Student: A tryptophan sits near the end of my target, a DUF5615 domain-containing protein from Halobacteriales, and my antibody Fv packs against it.

The target sequence is: MSYRVLCDESIELATTNYLQKLGHDVVRVAEVSELNEGDPDERLARYSRKTNRLVSTRDDDFLTEISPTETAGVLAQRDQSLSAREVGDIVDEMSTYLPQNELTLEYVTDQWLS

The starting Fv, numbered sequentially along each chain, is: VH: QVQLVQSGAEVKKPGSSVKVSCKASGGTLSYMVISWVRQAPGQGLEWMGWIDALLGKTNYAQKFQGRVIITADESSNTAYMELNSLKSEDTAVYYCAKGVGHFLLPQNEIQLLPITIWGQGTMVTVSS VL: DIVLTQTPLSLPVSLGDQASISCRSSQSLVDSNGNTYLHWYLQKPGQSPKLLIYKVSNLHSGVPDRFSGSGSGTDFTLKISRVEAEDLGVYFCSQTTLYSPPTFGAGTKLELK

Modelled complex:
């Protein structure tokens, strides 16, 4: 399965590029004309839901302000030490087991790797 | 590559306890769902319980409730299963096993996905 | 607890045969989202079990396409289109339905005639 993803500014460009190489449909906030970096999280959530894109974020504060049900789903990275390759491999493996439409909130951790 | 390596075989007397260890490599144990499954000689598989240390959740099969304690030690990357008040019927190979837990909201529950990695098994023999 | 009943308990075959193993659940395994968490494992002699199929019909990585899984509700089937020597061993179905403890079927031993 492939995911449709909206990466906020906290996600490294290398992660975005690797996910695209793996076959996922990934855009960044900076690439979307309806959005600007620094927009309120509510605007990202609304765009996520409108376009059916999982919000990918490393920002610890995103979930304090936004319920995952206000989005099309959230990929939350809490381990800031993960490399772009590690994040991409985790998300790609997750997509083999978990369809996007069943994902409301999921943490990006190595539990998904074999 | 994730691997689970278990402690060695044990011979125990009825009424005693056993504590089997399960050390993870190639992954972070506290992020895994670790299940314990046993297999008596010539018999099928029997689920005993699981732990998700990150979420602080455990679940025990009712048959083992009160006799089994499943724990995880993040610093050693090791899970443990302790079975108390051993009986001869507890003679079995004990497996630790890694699965994935899919977090469900708003229920705040963990949906278990299949086990993908098994430890090598630990034979526990209970005899007088 | 959800009981999984496998048939047959022993399945003698010749190499190259088609094999079919049944798993029946004491209750429907379909959850409120339409998912069915019914899985198949193979345990070769002297080895730990290994995942073959998850969620009824999905082949685990590295599993040959001669394996297939099907079924719904309470009745599930694992098929091998052409049995090879490496396929011999004990097959277990398993379920991980939410709010029920995980359980396993008793196993089906696939063995040479």
């Amino acid at each position: 399965m492939s995911y449709r993803v909206l990466c906020d500014e906290s996600i490294e460009l290398a992660t975005t590029n690797y996910l695209q190489k793996l076959g996922h449909d990934v855009v960044r906030v900076a690439e979307v004309s309806e959005l600007n970096e620094g927009d309120p999280d509510e605007r990202l959530a609304r765009y996520s839901r409108k376009t059916n894109r999982l919000v990918s974020t490393r920002d610890d504060d995103f979930l304090t302000e936004i319920s995952p049900t206000e989005t099309a789903g959230v990929l939350a990275q809490r381990d800031q030490s993960l490399s772009a390759r590690e994040v991409g491999d985790i998300v790609d493996e997750m997509s083999t087991y978990l369809p996007q439409n069943e994902l409301t909130l999921e943490y990006v951790t190595d539990q998904w790797l074999s | 590559q994730v691997q689970l390596v278990q402690s060695g075989a044990e011979v125990k007397k009825p009424g005693s306890s056993v504590k089997v260890s399960c050390k993870a490599s190639g992954g972070t144990l506290s992020y895994m769902v670790i299940s314990w499954v046993r297999q008596a000689p010539g018999q099928g598989l029997e689920w005993m319980g699981w732990i998700d240390a990150l979420l602080g959740k455990t679940n025990y099969a009712q048959k083992f409730q009160g006799r089994v304690i499943i724990t995880a030690d993040e610093s050693s990357n090791t899970a443990y299963m302790e079975l108390n008040s051993l009986k001869s019927e507890d003679t079995a190979v004990y497996y630790c096993a890694k699965g994935v837990g899919h977090f469900l909201l708003p229920q705040n529950e963990i949906q278990l996905l299949p086990i993908t990695i098994w430890g090598q098994g630990t034979m526990v023999t209970v005899s007088s | 607890d959800i009981v999984l009943t496998q048939t047959p308990l022993s399945l003698p075959v010749s190499l190259g045969d088609q094999a079919s193993i049944s798993c029946r659940s004491s209750q429907s395994l379909v959850d409120s989202n339409g998912n069915t968490y019914l899985h198949w494992y193979l345990q070769k002699p002297g080895q730990s079990p290994k995942l073959l199929i998850y969620k009824v019909s999905n082949l685990h990585s590295g599993v040959p396409d001669r394996f297939s899984g099907s079924g719904s509700g309470t009745d599930f089937t694992l098929k091998i289109s052409r049995v090879e020597a490496e396929d011999l061993g004990v097959y277990f179905c398993s379920q991980t339905t939410l709010y029920s403890p995980p359980t396993f079927g008793a196993g089906t031993k696939l063995e040479l005639k």

Tutor: That is target Trp112, which meets Val100 and Leu113 of heavy-chain CDR-H3. Nearby, heavy-chain CDR-H1 reaches target Thr109 and Asp110, while the light chain meets target Tyr97 and Glu102. Every structure and binding change here is a computational prediction, not an observation.

Student: In the first trial, is heavy-chain Tyr31Ala/Lys98Arg predicted to bind more poorly than the start, our initial reference?

Tutor: Yes, far more poorly. In the reference, Tyr31 packs against target Thr109, and Lys98 hydrogen-bonds to the backbone of target Gln111 and Leu113. Alanine removes the ring and arginine enlarges the charged tip. Either could matter, but the variant has no reliable pose to consult.

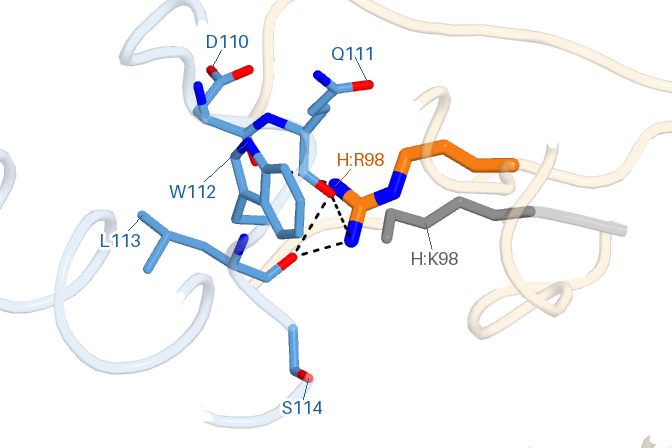
Heavy-chain Lys98Arg beside target Asp110 through Ser114, with the old side chain gray, the new one orange and target residues blue. Here and below, any dashes link polar atoms that lie close in one sampled model; the text goes by what most predictions agree on, which may be fewer bonds.

Student: Does heavy-chain Lys98Ser with light-chain His60Leu make a better binder?

Tutor: No, the prediction is a far worse one, with no dependable pose. Serine is probably too short to reach the target backbone as lysine does. His60, in CDR-L2, only grazes target Tyr97, though its replacement may contribute too.

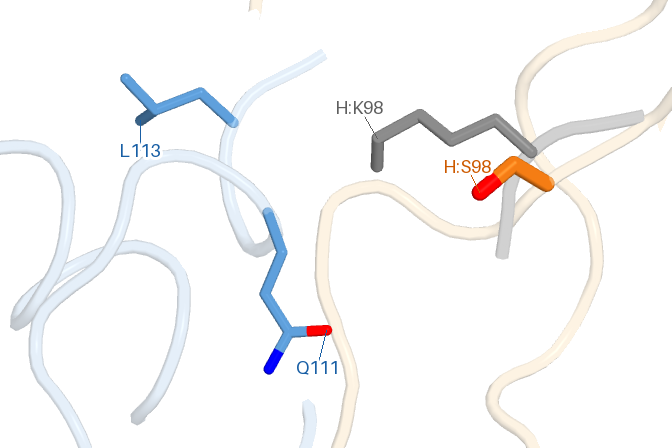
Heavy-chain Lys98Ser laid onto the earlier pose, near target Gln111 and Leu113.

Student: Does light-chain Tyr37Phe disrupt association?

Tutor: No, association is predicted to improve, and this becomes the reference. The CDR-L1 tyrosine only brushes target Glu102, phenylalanine makes no steady contact, and heavy-chain Lys98 loses its bond to target Leu113. These contacts don't explain the gain; perhaps the hydroxyl was poorly accommodated.

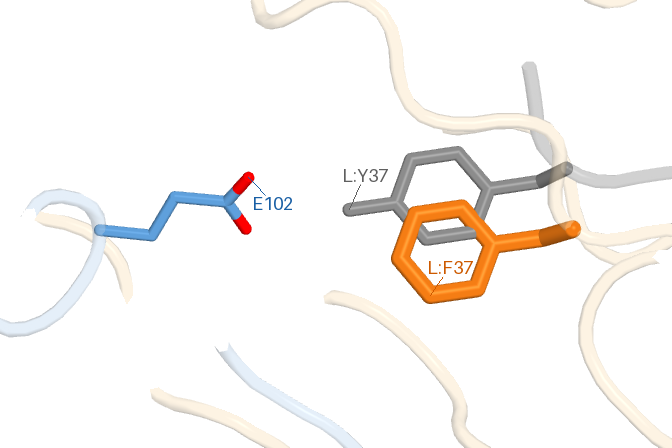
Light-chain Tyr37Phe near target Glu102.

Student: How would you rate heavy-chain Asn108Gly for affinity: positive, negative or null?

Tutor: Null, going by the prediction, so the reference stays. Neither residue holds a steady target contact from this CDR-H3 position. Elsewhere, heavy-chain His102 gains a hydrogen bond to target Gln111, while heavy-chain Val2 stops packing on target Ser114.

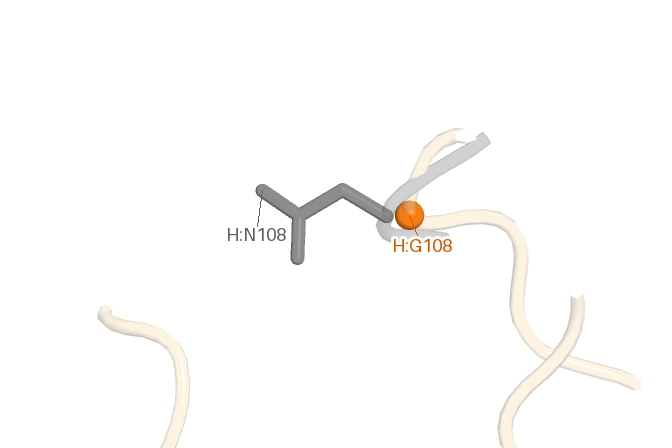
Heavy-chain Asn108Gly, with no target residue close enough to draw.

Student: Would a colleague be right to expect weaker binding from heavy-chain Gly27Tyr/Leu113Gly?

Tutor: Yes, it is modelled as far weaker, and its pose is uncertain. Leu113 covers target Tyr97 and Trp112, hydrophobic packing that glycine cannot supply. Tyrosine also adds bulk where Gly27 skims target Asp110. The effects cannot be separated.

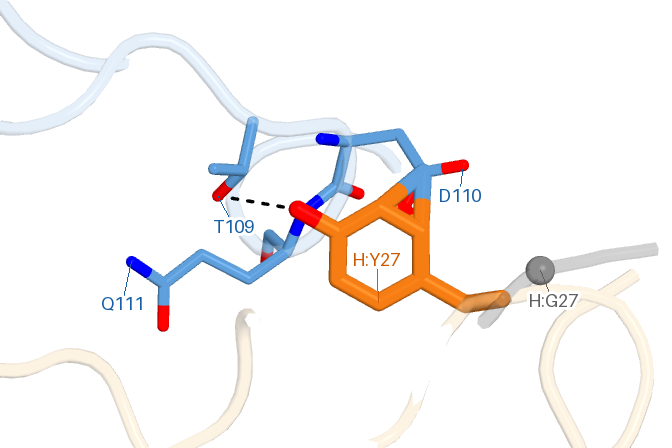
Heavy-chain Gly27Tyr near target Thr109, Asp110 and Gln111.

Student: Does heavy-chain Val100Leu with light-chain Tyr54Asn improve the binder?

Tutor: No, it is predicted to be worse. Valine packs on target Gln111 and Trp112, whereas leucine meets target Tyr97 instead. The framework Tyr54 lies against target Thr96 and Tyr97 and bonds to the Thr96 backbone; asparagine offers just a hydrogen bond to Tyr97. Light-chain Asn33 also replaces Asn35 in bonding to target Glu102. Lost packing at either mutated site may be the cost.

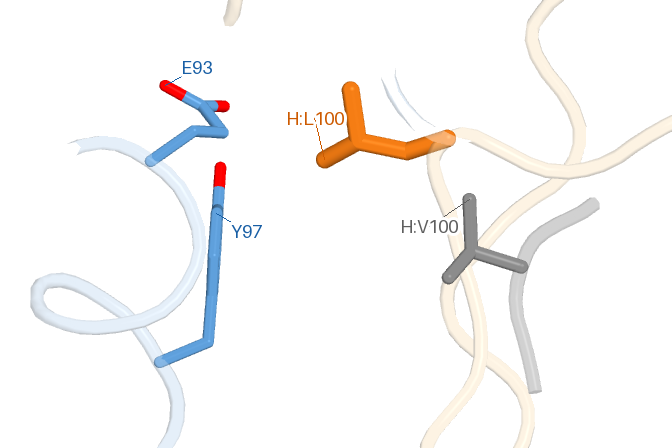
Heavy-chain Val100Leu near target Glu93 and Tyr97, with the old binder laid onto the new pose.

Student: Is association disrupted by heavy-chain Gly99Gln/Val100Trp?

Tutor: Yes, severely, according to the prediction, and no convincing pose emerges. Gly99 sits at the edge of target Gln111, and Val100 fits against that residue and target Trp112. Enlarging both plausibly crowds this part of CDR-H3.

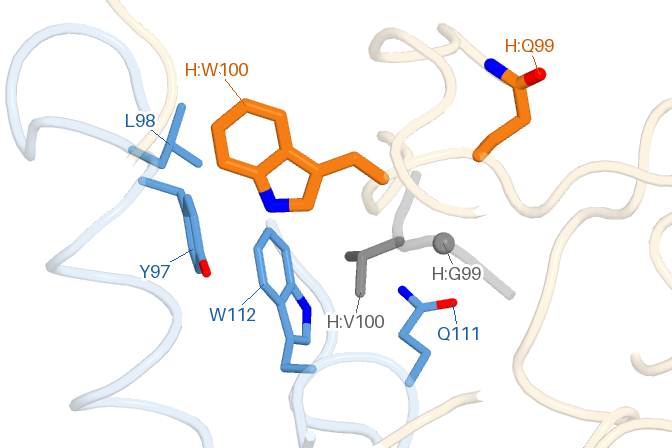
Heavy-chain Gly99Gln/Val100Trp among target Tyr97, Leu98, Gln111 and Trp112.

Student: Is heavy-chain Thr28Ser/Tyr31Trp positive, negative or null?

Tutor: Strongly negative in the prediction, without a trustworthy pose. Thr28 hydrogen-bonds to target Asp110 through both backbone and side chain. Serine keeps the hydroxyl but loses the methyl that may orient it, while tryptophan may not fit Tyr31's place against target Thr109.

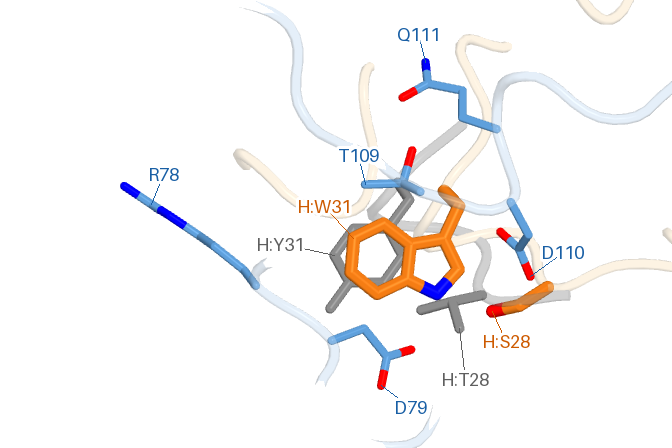
Heavy-chain Thr28Ser/Tyr31Trp near target Asp79, Thr109 and Asp110.

Student: Should I expect heavy-chain Phe103Leu to bind more poorly than the reference?

Tutor: No, predicted binding is comparable, and the reference is unchanged. Here phenylalanine only skirts target Leu105, Glu106 and Tyr107, while leucine packs on target Leu105. Heavy-chain Lys98 regains its bond to target Leu113, and heavy-chain Leu105 meets target Thr104. Another hydrophobic side chain apparently serves in this pose.

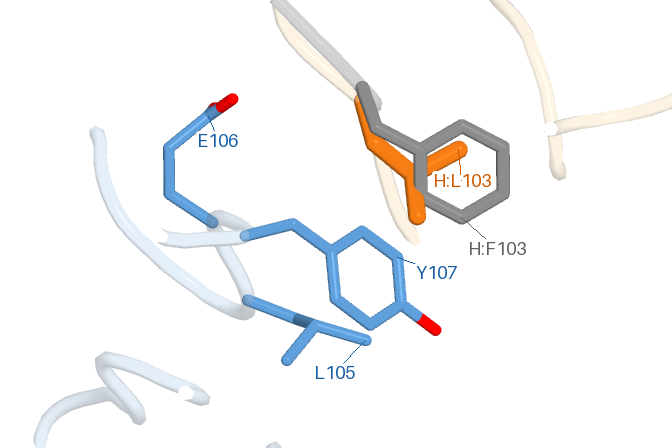
Heavy-chain Phe103Leu beside target Leu105, Glu106 and Tyr107.

Student: Does heavy-chain Tyr31Leu/Leu113Glu give a better binder?

Tutor: No, a much worse one is predicted, and it cannot be placed with confidence. Glutamate brings a charge to where leucine covers the rings of target Tyr97 and Trp112, which is probably costly. The aromatic contact with target Thr109 goes too, so neither mutation takes sole blame.

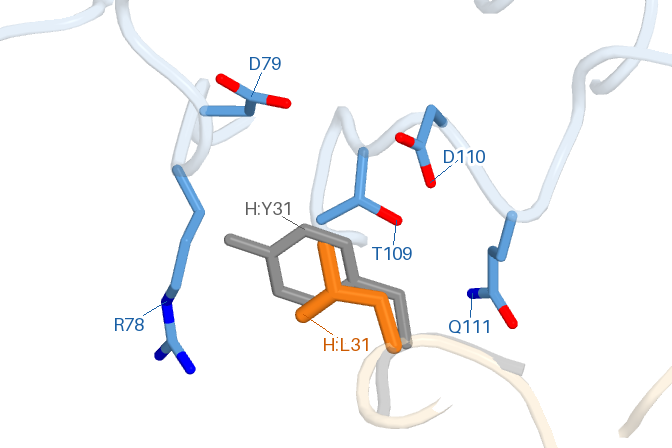
Heavy-chain Tyr31Leu laid onto the earlier pose, near target Asp79, Thr109 and Gln111.

Student: Does heavy-chain Tyr31Ser/Gly101Lys interfere with association?

Tutor: Yes, the computed loss is large, and the pose is unresolved. Serine cannot match tyrosine's packing on target Thr109. Gly101 bonds through its backbone to target Gln111, an approach that a long lysine might obstruct.

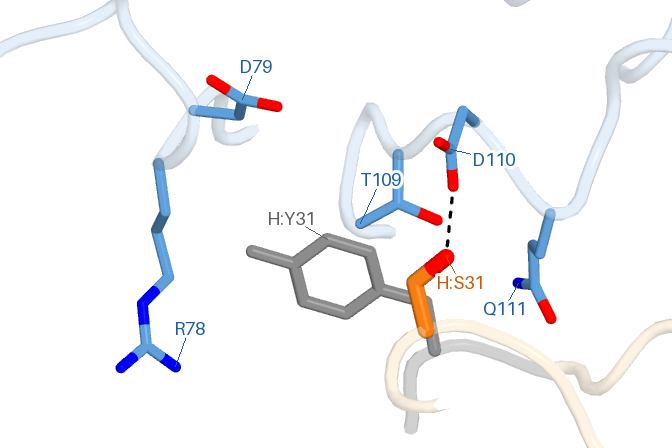
Heavy-chain Tyr31Ser near target Asp79, Thr109 and Gln111.

Student: What rating does heavy-chain Val33Asn/Lys98His get?

Tutor: Negative, most likely, for predicted affinity. Position 33, in CDR-H1, only brushes target Gln111 before and after. Lys98 packs on that glutamine and bonds to its backbone, but the shorter histidine hardly reaches it. Light-chain Asp31 also ends up near the like charge of target Glu102. New contacts, including heavy-chain Leu113 on target Leu98, apparently fail to compensate.

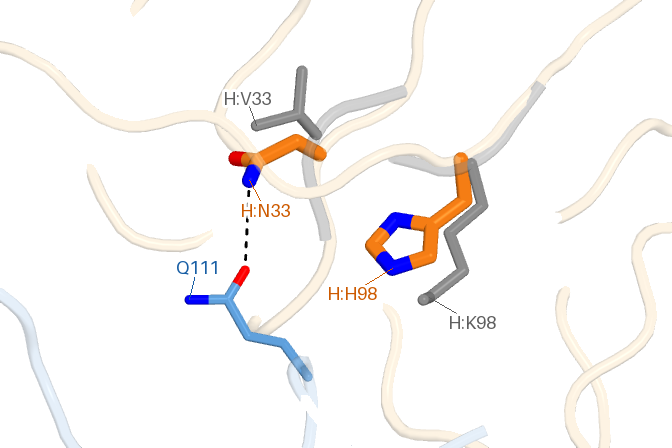
Heavy-chain Val33Asn/Lys98His near target Gln111, with the old binder laid onto the new pose.

Student: Is it true that heavy-chain Gly27Pro/Phe103Met binds more poorly?

Tutor: Yes, far more poorly in the prediction, with no credible pose. Both original residues touch the target only lightly, so contacts explain little. Since leucine is tolerated at 103, I suspect proline distorts the backbone beside heavy-chain Thr28, but methionine is not cleared.

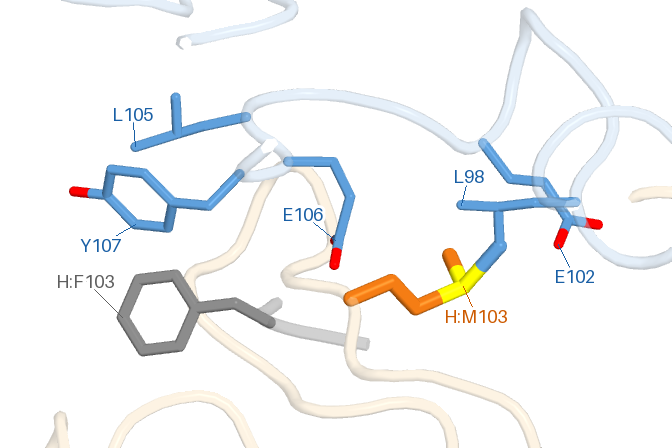
Heavy-chain Phe103Met near target Leu105, Glu106 and Tyr107.

Student: Is the binder better with heavy-chain Gln111Arg/Thr116Ser?

Tutor: Yes, predicted binding is far better, making this the reference. The heavy-chain glutamine has no steady contact, but arginine packs on target Leu98 and forms a salt bridge with target Glu102. Thr116 grazes target Tyr97, and serine has no lasting contact. New hydrogen bonds also join heavy-chain Val2 to target Ser114, heavy-chain His102 to target Gln111, and light-chain Asn33 to target Glu102. Arginine's reach and charge are the likely cause, though it is not tested alone.

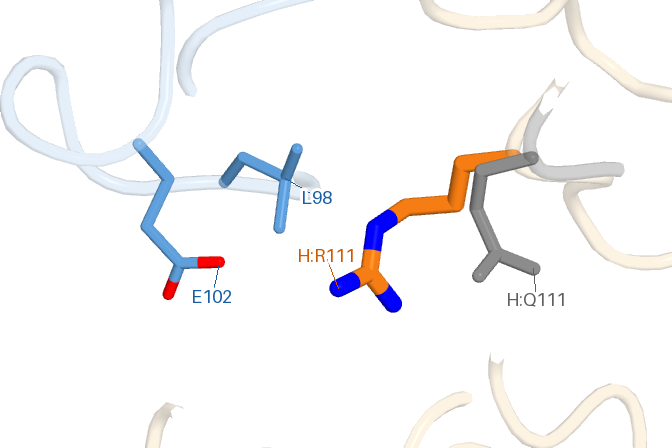
Heavy-chain Gln111Arg beside target Leu98 and Glu102.

Student: Does heavy-chain Val100Leu/Phe103Pro disrupt association?

Tutor: Yes, greatly, as modelled. In this reference Phe103 nestles among target Met94, Tyr97, Leu98, Leu103, Glu106 and Trp112; proline packs only on target Tyr107. Leucine at 100 keeps target Tyr97 and Trp112 but loses valine's contact with target Glu93. The pose shifts, and the backbone bonds from heavy-chain Val2 and His102 disappear. Vacating that largely hydrophobic pocket probably matters, though leucine may share the blame.

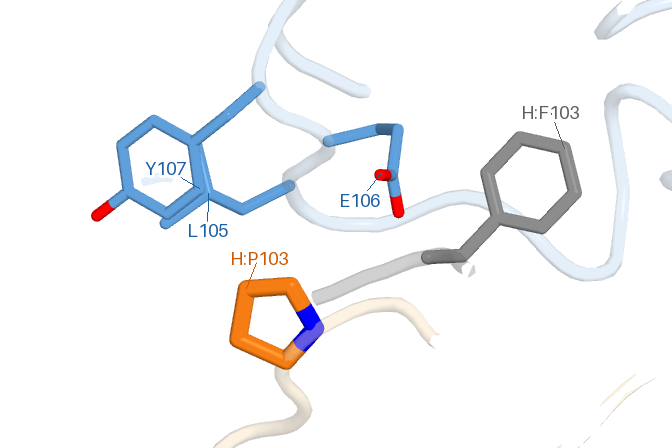
Heavy-chain Phe103Pro near target Leu105, Glu106 and Tyr107, with the old binder laid onto the new pose.

Student: And heavy-chain Thr28Ile: positive, negative or null?

Tutor: Negative, by a large predicted margin. Threonine bonds to target Asp110 through backbone and side chain, whereas isoleucine, similarly branched but lacking a hydroxyl, scarcely touches it. Heavy-chain Val2 and His102 lose their backbone bonds too, suggesting that this polar anchor steadies the wider interface.

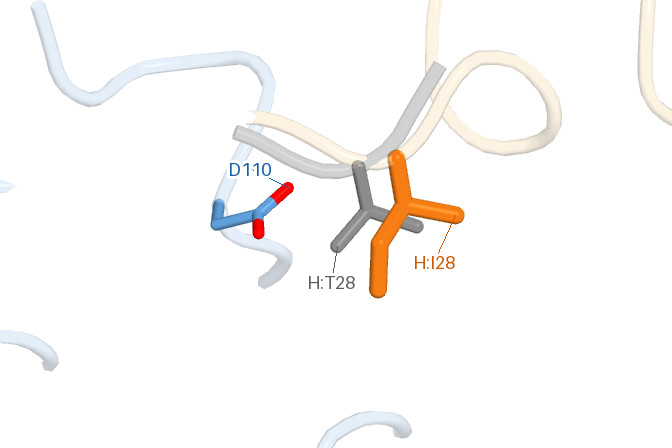
Heavy-chain Thr28Ile beside target Asp110.

Student: Which design is best overall?

Tutor: The one carrying light-chain Tyr37Phe and heavy-chain Gln111Arg/Thr116Ser. It is predicted to bind far better than the start, with a confident interface in which light-chain Phe37 now packs on target Leu98.

Its sequence is: VH: QVQLVQSGAEVKKPGSSVKVSCKASGGTLSYMVISWVRQAPGQGLEWMGWIDALLGKTNYAQKFQGRVIITADESSNTAYMELNSLKSEDTAVYYCAKGVGHFLLPQNEIRLLPISIWGQGTMVTVSS VL: DIVLTQTPLSLPVSLGDQASISCRSSQSLVDSNGNTFLHWYLQKPGQSPKLLIYKVSNLHSGVPDRFSGSGSGTDFTLKISRVEAEDLGVYFCSQTTLYSPPTFGAGTKLELK

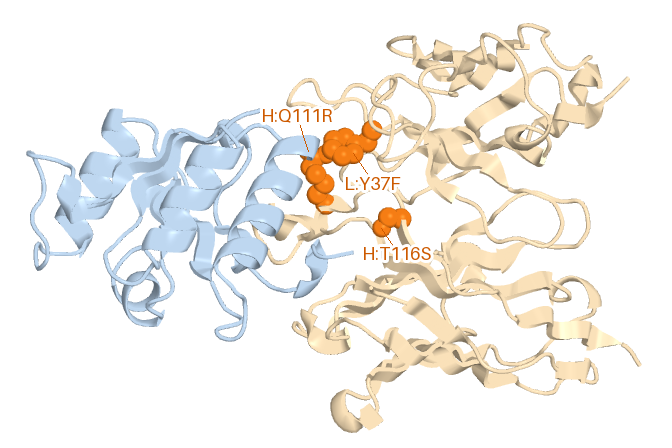
The final complex, with the target pale blue, the binder pale orange and side chains that differ from the start as orange spheres.

Student: So what does this target want from a binder?

Tutor: The predictions favor hydrophobic cover over target Tyr97, Leu98 and Trp112, supplied by heavy-chain Val100, Phe103 and Leu113 and light-chain Phe37 and Tyr54. Around that patch they favor polar partners: heavy-chain Arg111 and light-chain Asn33 and Asn35 for target Glu102, heavy-chain Thr28 for target Asp110, and heavy-chain Lys98 and His102 for target Gln111, with heavy-chain Tyr31 packed alongside.

They disfavor a nonpolar replacement for heavy-chain Thr28. Less certainly, because those mutations come in pairs, they disfavor replacing heavy-chain Tyr31 or Lys98, enlarging heavy-chain Val100 or Gly27, Gly99 and Gly101, putting proline at heavy-chain 103, and stripping or charging heavy-chain Leu113.